Student: The target is a STAS domain-containing protein from Marinobacter. Its site mixes oily leucines and phenylalanines with charged side chains, across helices, a strand and loops. How can a nanobody cover the oily parts while accommodating their polar neighbours?

The target sequence is: MDGYGQGTGSGQEGGSVVTGQAQAQAVNAAGDSLPTFQLAPELLDRDVLALRKLGEGFLAEQGGSACRMDLAGIDRASSVLVSLMLCWKRQAEKQGAALEFTGVSDRLVDLARMGSVADYLGLVG

The starting nanobody is: QVQLQESGGGTVQPGGSLKLSCSAAPETFRSFKYVGWFRQAPGQEREFVAGIFLSVGFTYYADSVKGRFTISRDNAMNAVYLQMNSVKAEDTAVYYCAASRTWKLTTTESGFDYWGQGTQVTVSS

Computed backbone of the complex, before any changes:
Amino acid sequence: MDGYGQGTGSGQEGGSVVTGQAQAQAVNAAGDSLPTFQLAPELLDRDVLALRKLGEGFLAEQGGSACRMDLAGIDRASSVLVSLMLCWKRQAEKQGAALEFTGVSDRLVDLARMGSVADYLGLVG
Amino acid sequence: QVQLQESGGGTVQPGGSLKLSCSAAPETFRSFKYVGWFRQAPGQEREFVAGIFLSVGFTYYADSVKGRFTISRDNAMNAVYLQMNSVKAEDTAVYYCAASRTWKLTTTESGFDYWGQGTQVTVSS
């Protein structure tokens, strides 16, 4: 502990995301204000473990608050990326946080469908 | 008013070492997610040097400094450091600390909202 004293904190949304389990539409409607982790495509190619840990750190900071991961910078589909999304989705569930993925390419959605995980990841309506 | 303060600049011989510091008021520093160092040599564009995510300690380096420079943080002291080892003449520049409240790995100026005034590093025999 570095004297900061806090393992998790959010300056964005409070912990109210857990209440009532809002519809996916409500999360989208408030999208601009949600804490967002913007994925770094260069890490997907060069250091997947670092990318995984960075996403885990982001989620831990959010606690139970609704949050988003934006994949808009990633121009390819890969099973590694689907695996990362699954790991992060499972962590968000353990924390009671609603995690939304945005910027997901059609090819990545197709790959998630082939693996029967698209619904779990929230990639289809 | 948000203000980052750099210190530690000066003159160093080629092959030598120098440590730069970047700090902010505690409440302001606590809001930062990602802190980076940039540098600008005369007649050049400002370029990314290194970055660190404060809560998790993940670091990212420009290729030109990888293995020679180390970015670190001390959250208890509300500070980020750049340890410059094995310095070369081409490291001569004004070094700027920059910060963002966004969870995004970025190496561009537009990704940072807060900037210091800069500290001069001169590598000369």
């Amino acid at each position: 502990m570095d004297g900061y004293g806090q393992g998790t904190g959010s300056g964005q949304e409070g912990g109210s995301v857990v209440t009532g389990q809002a519809q996916a539409q409500a999360v989208n409607a408030a999208g601009d204000s949600l804490p967002t982790f913007q994925l770094a495509p260069e890490l997907l190619d060069r250091d997947v473990l670092a990318l995984r840990k960075l996403g885990e750190g982001f989620l831990a900071e959010q606690g139970g608050s609704a949050c988003r991961m934006d994949l808009a910078g990633i121009d390819r589909a890969s099973s590694v990326l689907v695996s990362l999304m699954l790991c992060w989705k499972r962590q968000a569930e353990k924390q009671g946080a609603a995690l939304e993925f945005t910027g997901v390419s059609d090819r990545l959605v197709d790959l998630a469908r082939m693996g029967s995980v698209a619904d779990y990841l929230g990639l289809v309506g | 008013q948000v203000q980052l303060q750099e210190s530690g600049g000066g003159t160093v011989q080629p092959g030598g070492s120098l440590k730069l510091s970047c700090s902010a008021a505690p409440e302001t520093f606590r809001s930062f997610k990602y802190v980076g160092w940039f540098r600008q040599a005369p007649g050049q564009e400002r370029e990314f040097v290194a970055g660190i995510f404060l809560s998790v300690g993940f670091t990212y380096y420009a290729d030109s400094v990888k293995g020679r420079f180390t970015i670190s943080r001390d959250n208890a002291m509300n500070a980020v450091y750049l340890q410059m080892n094995s310095v070369k003449a081409e490291d001569t520049a004004v070094y700027y600390c920059a910060a963002s409240r966004t969870w995004k790995l970025t190496t561009t100026e537009s990704g940072f909202d807060y900037w210091g005034q800069g500290t001069q590093v001169t590598v000369s025999s």

Tutor: We can follow that through changes to the binder, numbering each chain sequentially, without an antibody scheme. All structures and outcomes here are computed predictions, plausible but unmeasured.

Student: Does R30L+F58T+Y60S weaken the interaction with the target?

Tutor: Yes, it is predicted to weaken it greatly. In the binder's CDR2, Phe58 lies against target Leu43, Ala50 and Leu54, whereas threonine reaches only Leu54. Ser60 loses tyrosine's glancing contacts with target Glu42 and Arg46, and the pose shifts. Position 30 makes no lasting contact either way. Lost aromatic surface is the likely cost.

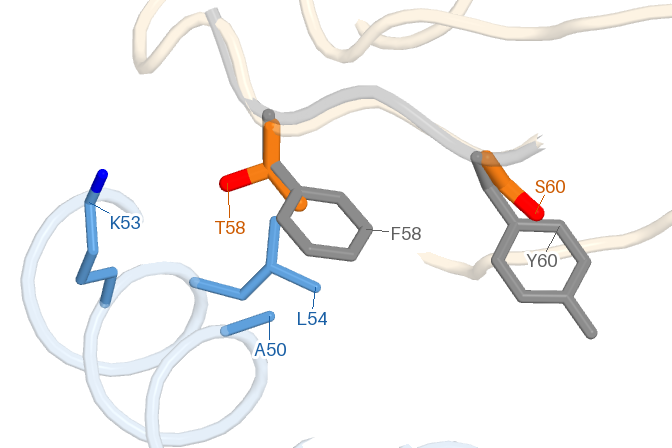
F58T+Y60S near target Ala50, Lys53 and Leu54, with the old binder overlaid on the new pose, old side chains gray, new ones orange and target residues blue. Here and below, any dashes link polar atoms that lie close in one sampled model; the text counts only contacts that most of the models share.

Student: Could F58Y+W103Y give the binder a tighter hold?

Tutor: No, the predicted hold is far looser. Trp103, in CDR3, rests against target Phe37, Leu54, Gly57, Phe58 and Glu61, hydrogen bonding to Glu61 and, backbone to backbone, to Gln38. The variant cannot be placed reliably. Burying hydroxyls on oily surfaces may be costly, but this trial cannot separate the two changes.

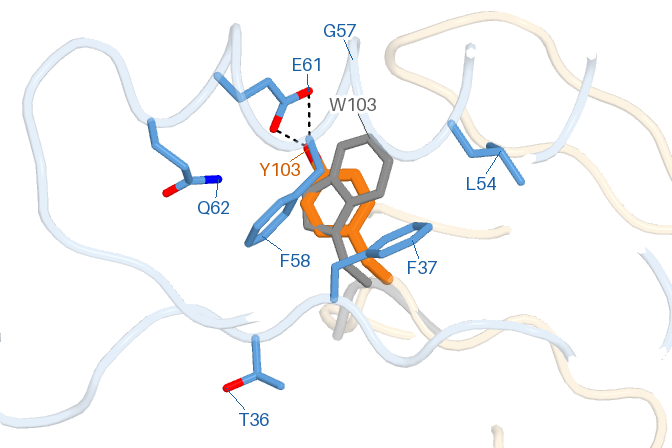
W103Y beside target Phe37, Leu54, Phe58 and Glu61.

Student: Does R30S+L105F+T106S bind less or more avidly than the starting design?

Tutor: More avidly, by prediction, and it becomes the working design. In CDR3, Leu105 meets target Ala40, Glu42 and Leu43; phenylalanine keeps the last two. Binder Ser106 now grazes Glu42, while position 30 still has no stable contact. As the pose shifts, binder Lys33 stops packing against target Glu61 but keeps their salt bridge. The ring may cover Leu43 better, though no change is isolated.

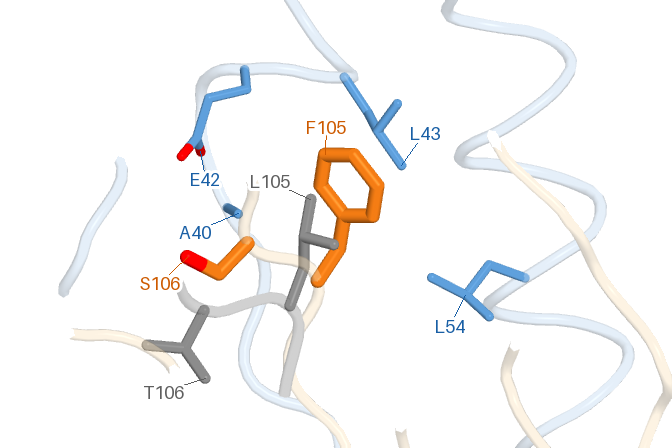
L105F+T106S beside target Ala40, Glu42 and Leu43.

Student: With K104R, does the binder still hold on as well as before?

Tutor: Yes, about as well in the model. Lys104 in CDR3 leans on target Gln38, and arginine also reaches Ala40. The extra contact brings no evident benefit, so lysine stays.

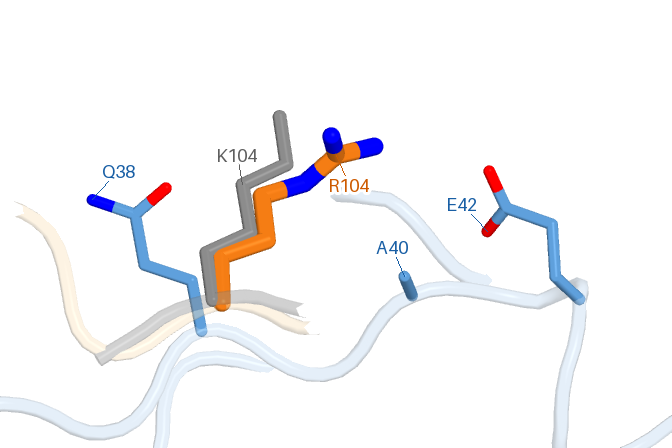
K104R beside target Gln38, Ala40 and Glu42.

Student: Does K33Y+W103Y+S106W bind more tightly than the working design?

Tutor: No, predicted binding is much weaker. The changes remove the salt bridge from CDR1's Lys33 to target Glu61, replace the extensively packed Trp103, and add bulk where Ser106 skims target Glu42. With no dependable pose, any of these could be responsible.

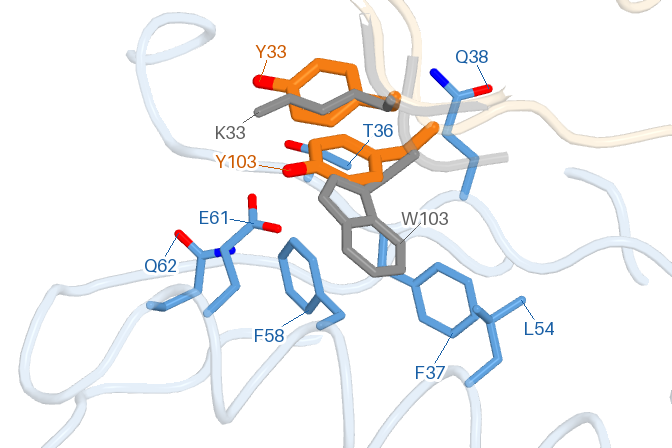
W103Y+K33Y overlaid on the earlier pose, near target Phe37, Phe58 and Glu61.

Student: Would T102V+T107S be preferred over the working design for engaging the target?

Tutor: Yes, it is expected to bind better, and both CDR3 changes are kept. Val102 contacts target Gln38, as threonine does. Ser107 turns a faint contact with target Glu42 into a backbone hydrogen bond. In the shifted pose, binder Tyr60 gains target Ala50 and binder Lys104 gains target Ala40, while target Glu61 loses its salt bridge and its packing with Trp103.

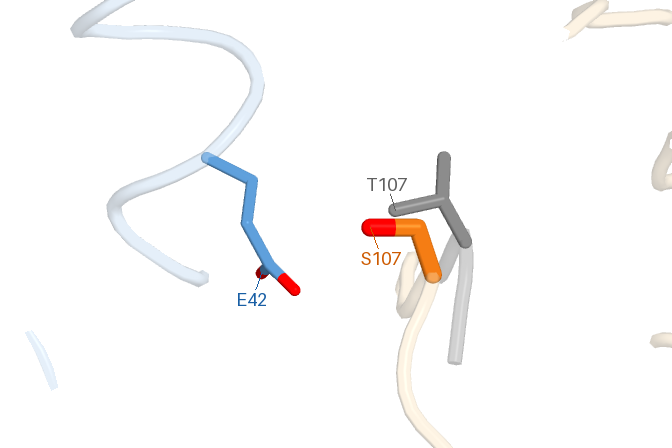
T107S beside target Glu42.

Student: Does F53K+S55Y+K104W weaken the interaction?

Tutor: Yes, severely, according to the prediction. In CDR2, Phe53 covers target Leu54 and Ser55 hydrogen bonds to target Glu61; Lys104 lies along target Gln38 and Ala40. The variant's placement is uncertain, but a charge beside leucine and two bulky rings plausibly spoil the fit.

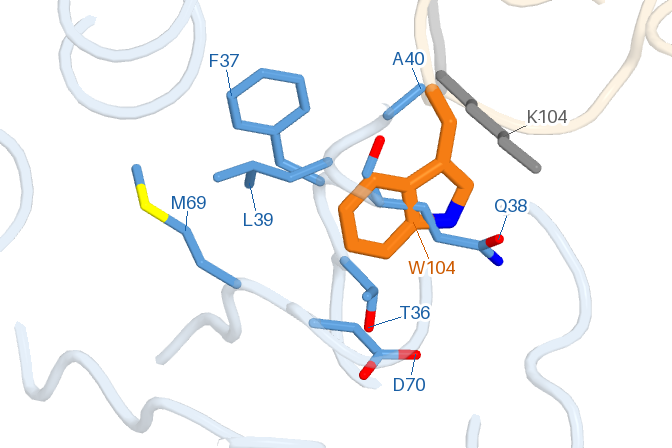
K104W overlaid on the earlier pose, near target Gln38, Leu39 and Ala40.

Student: Could V102T give a tighter hold?

Tutor: No, the modelled hold is looser, so valine stays. Both residues contact target Gln38. The pose shifts and target Glu61 regains its salt bridge to Lys33 and its packing with Trp103, so the contacts don't explain the loss. This reversal does isolate a benefit from valine, which has a methyl in place of threonine's hydroxyl.

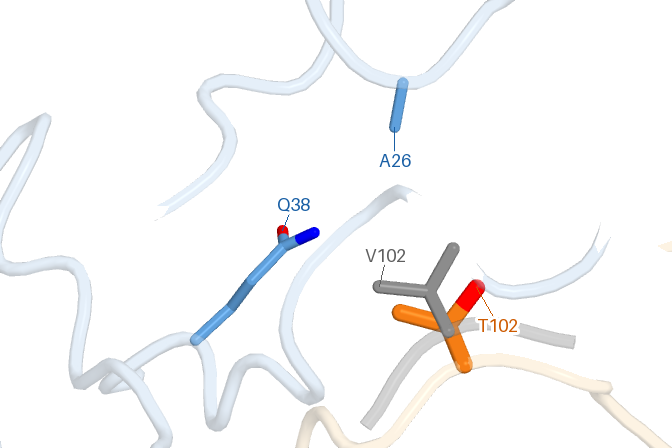
V102T beside target Ala26 and Gln38.

Student: Does W103V bind less or more avidly than the working design?

Tutor: Far less avidly, the model suggests. Tryptophan spans target Phe37, Leu54 and Phe58, and with valine no trustworthy pose emerges. A short, branched side chain probably cannot fill that hydrophobic patch.

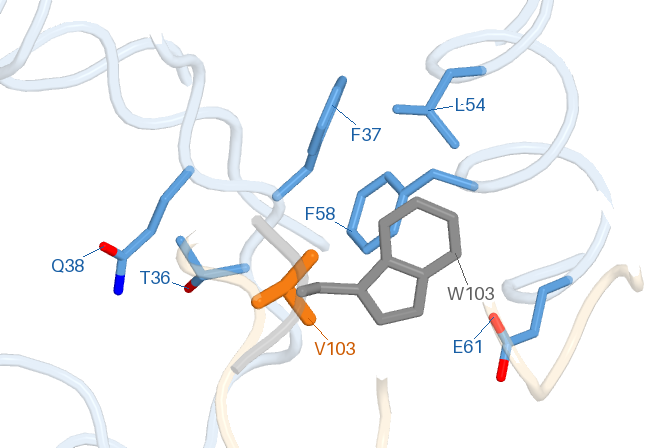
W103V overlaid on the earlier pose, near target Phe37, Leu54 and Phe58.

Student: Does K104N+F105Y still hold on as well as the working design?

Tutor: No, it is predicted to hold much less well. Asn104 keeps target Gln38 but loses Ala40. Tyr105 retains target Glu42 and Leu43 and adds a hydrogen bond to Arg46, but the binder adopts a different pose. An added hydrogen bond does not guarantee a better interface.

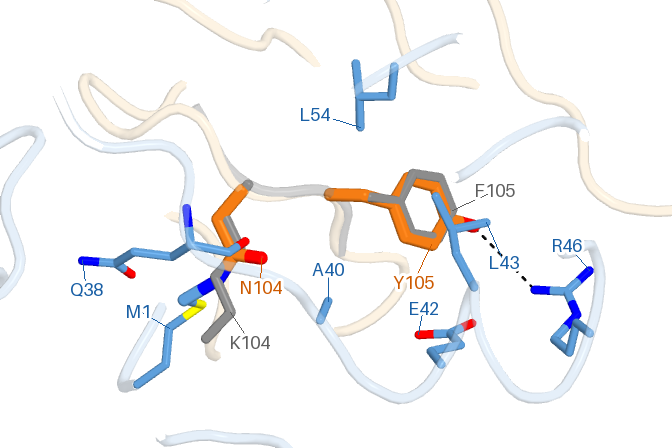
F105Y+K104N near target Gln38, Glu42, Leu43 and Arg46, with the old binder overlaid on the new pose.

Student: Does W103F bind more tightly than the working design?

Tutor: Yes, it is computed to bind more tightly, and it is carried forward. With a shift in pose, Phe103 keeps target Phe37, Leu54 and Phe58, plus the backbone bond to Gln38. The hydrogen bond to target Glu61 disappears and seems dispensable. A smaller, wholly nonpolar ring may sit more comfortably here.

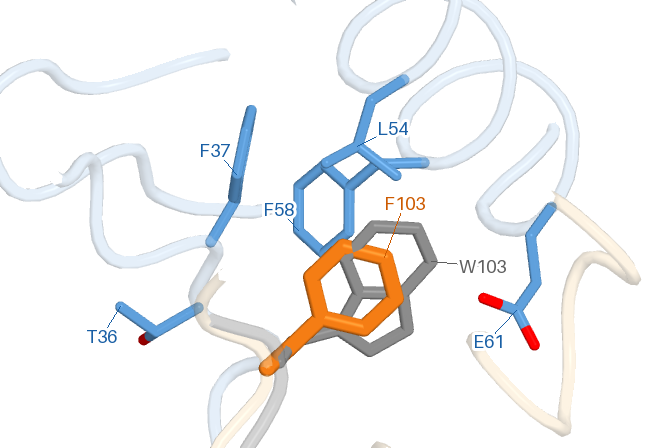
W103F beside target Phe37, Leu54, Phe58 and Glu61.

Student: Would Y60W+K104F be preferred for engaging the target?

Tutor: No, the working design is predicted to bind far better. Its Tyr60 now nestles against target Leu43, Asp47 and Ala50, and its Lys104 against target Gln38 and Ala40. The variant has no reliable pose. Tryptophan may crowd its spot, or a rigid ring may substitute poorly for flexible lysine.

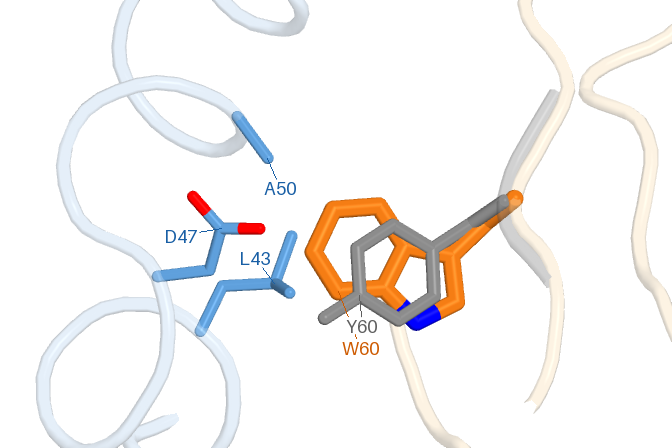
Y60W overlaid on the earlier pose, near target Leu43, Asp47 and Ala50.

Student: Does F103G weaken the interaction?

Tutor: Yes, drastically in the prediction, which yields no convincing pose. Glycine could in principle keep the backbone bond to target Gln38, but it offers no side chain to Phe37, Leu54 and Phe58, and it may loosen the loop.

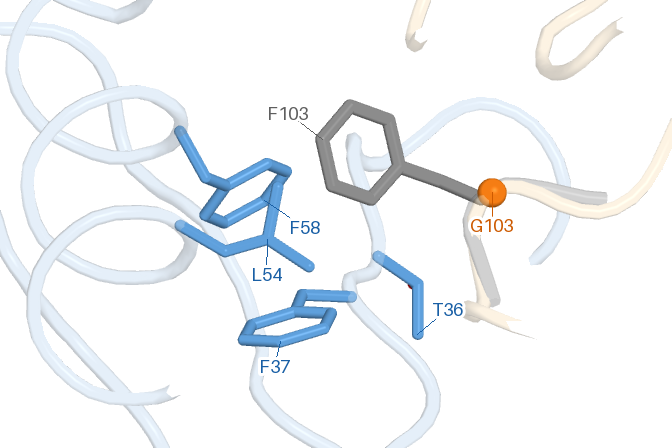
F103G overlaid on the earlier pose, near target Phe37, Leu54 and Phe58.

Student: Could F53Y+V102Y tighten the hold?

Tutor: No, the expected hold is far looser. Tyr53 still meets target Leu54, but Tyr102 loses valine's contact with target Gln38. The pose shifts, separating binder Val56 from target Glu61 and binder Lys104 from target Ala40, and breaking Ser107's backbone bond to target Glu42. Bulk at 102 may be the cause, though F53Y could contribute.

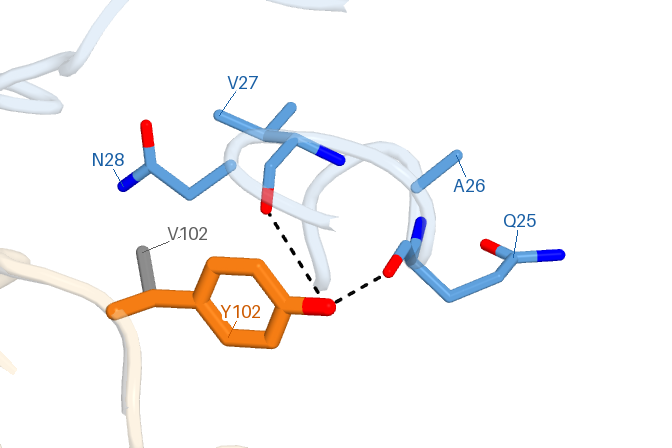
V102Y near target Gln25, Ala26, Val27 and Asn28, with the old binder overlaid on the new pose.

Student: Does S55E+Y60L+V102A bind less or more avidly?

Tutor: Much less avidly, as modelled. Glu55 replaces a hydrogen bond to target Glu61 with a nearby like charge, presumably repulsive. Leu60 loses target Asp47 and only brushes Leu43, Ala50, Tyr4 and Gly5, while Ala102 scarcely reaches target Gln38. The pose moves, and Ser107's backbone bond is lost too.

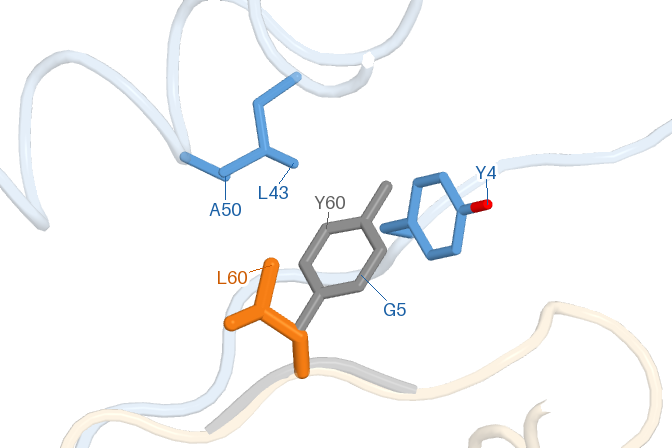
Y60L near target Tyr4, Gly5, Leu43 and Ala50, with the old binder overlaid on the new pose.

Student: With F103Y+F105N+E109V, does the binder hold on as well as the working design?

Tutor: No, far less well by prediction, and its position is unresolved. Tyr103 brings a hydroxyl to the ring facing target Phe37, Leu54 and Phe58, and Asn105 removes the ring over target Leu43. Glu109, also in CDR3, has no lasting contact to lose, so I suspect the added polarity at 103 and 105.

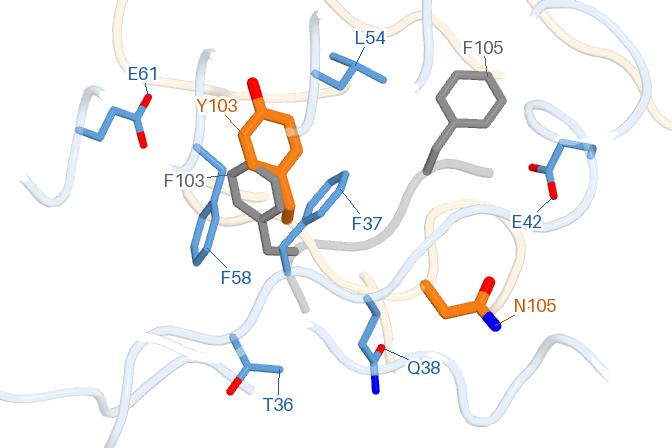
F103Y+F105N beside target Phe37, Glu42, Leu54 and Phe58.

Student: Which design is best overall?

Tutor: The one carrying R30S+T102V+W103F+L105F+T106S+T107S. It is predicted to bind far better than the start, with a confidently modelled interface.

Its sequence is: QVQLQESGGGTVQPGGSLKLSCSAAPETFSSFKYVGWFRQAPGQEREFVAGIFLSVGFTYYADSVKGRFTISRDNAMNAVYLQMNSVKAEDTAVYYCAASRVFKFSSTESGFDYWGQGTQVTVSS

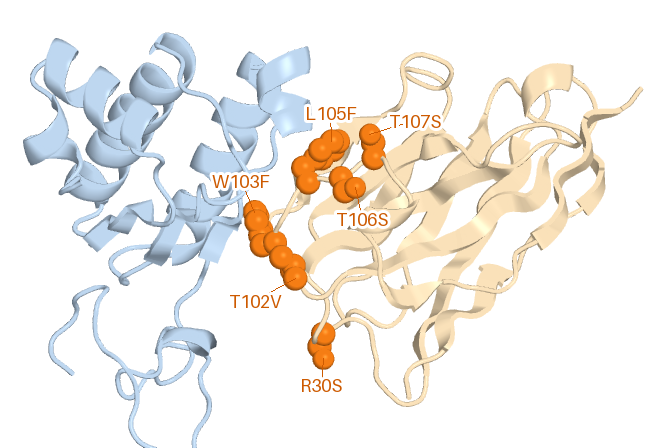
The whole final complex, with the target pale blue, the binder pale orange and side chains that differ from the start as orange spheres.

Student: What does this target want from a binder?

Tutor: In CDR3, the predictions favor phenylalanine at 103 against target Phe37, Leu54 and Phe58, with its backbone bonded to Gln38. Around it they favor compact, nonpolar Val102 and a long lysine or arginine at 104. Phe105 over target Leu43 and Ser107 bonded to target Glu42 also fit, though neither is tested alone.

In CDR2, they favor keeping the binder's aromatic Phe53, Phe58 and Tyr60 over target Leu43, Ala50 and Leu54, with small Ser55 and Val56 beside target Glu61.

They argue against small residues at 103. Less certainly, because the changes come in groups, they disfavor tyrosine at 103, rings at 102 or 104, shrinking the CDR2 aromatics, and an acid facing target Glu61. Overall, they favor well-fitted nonpolar packing over simply adding polar bonds.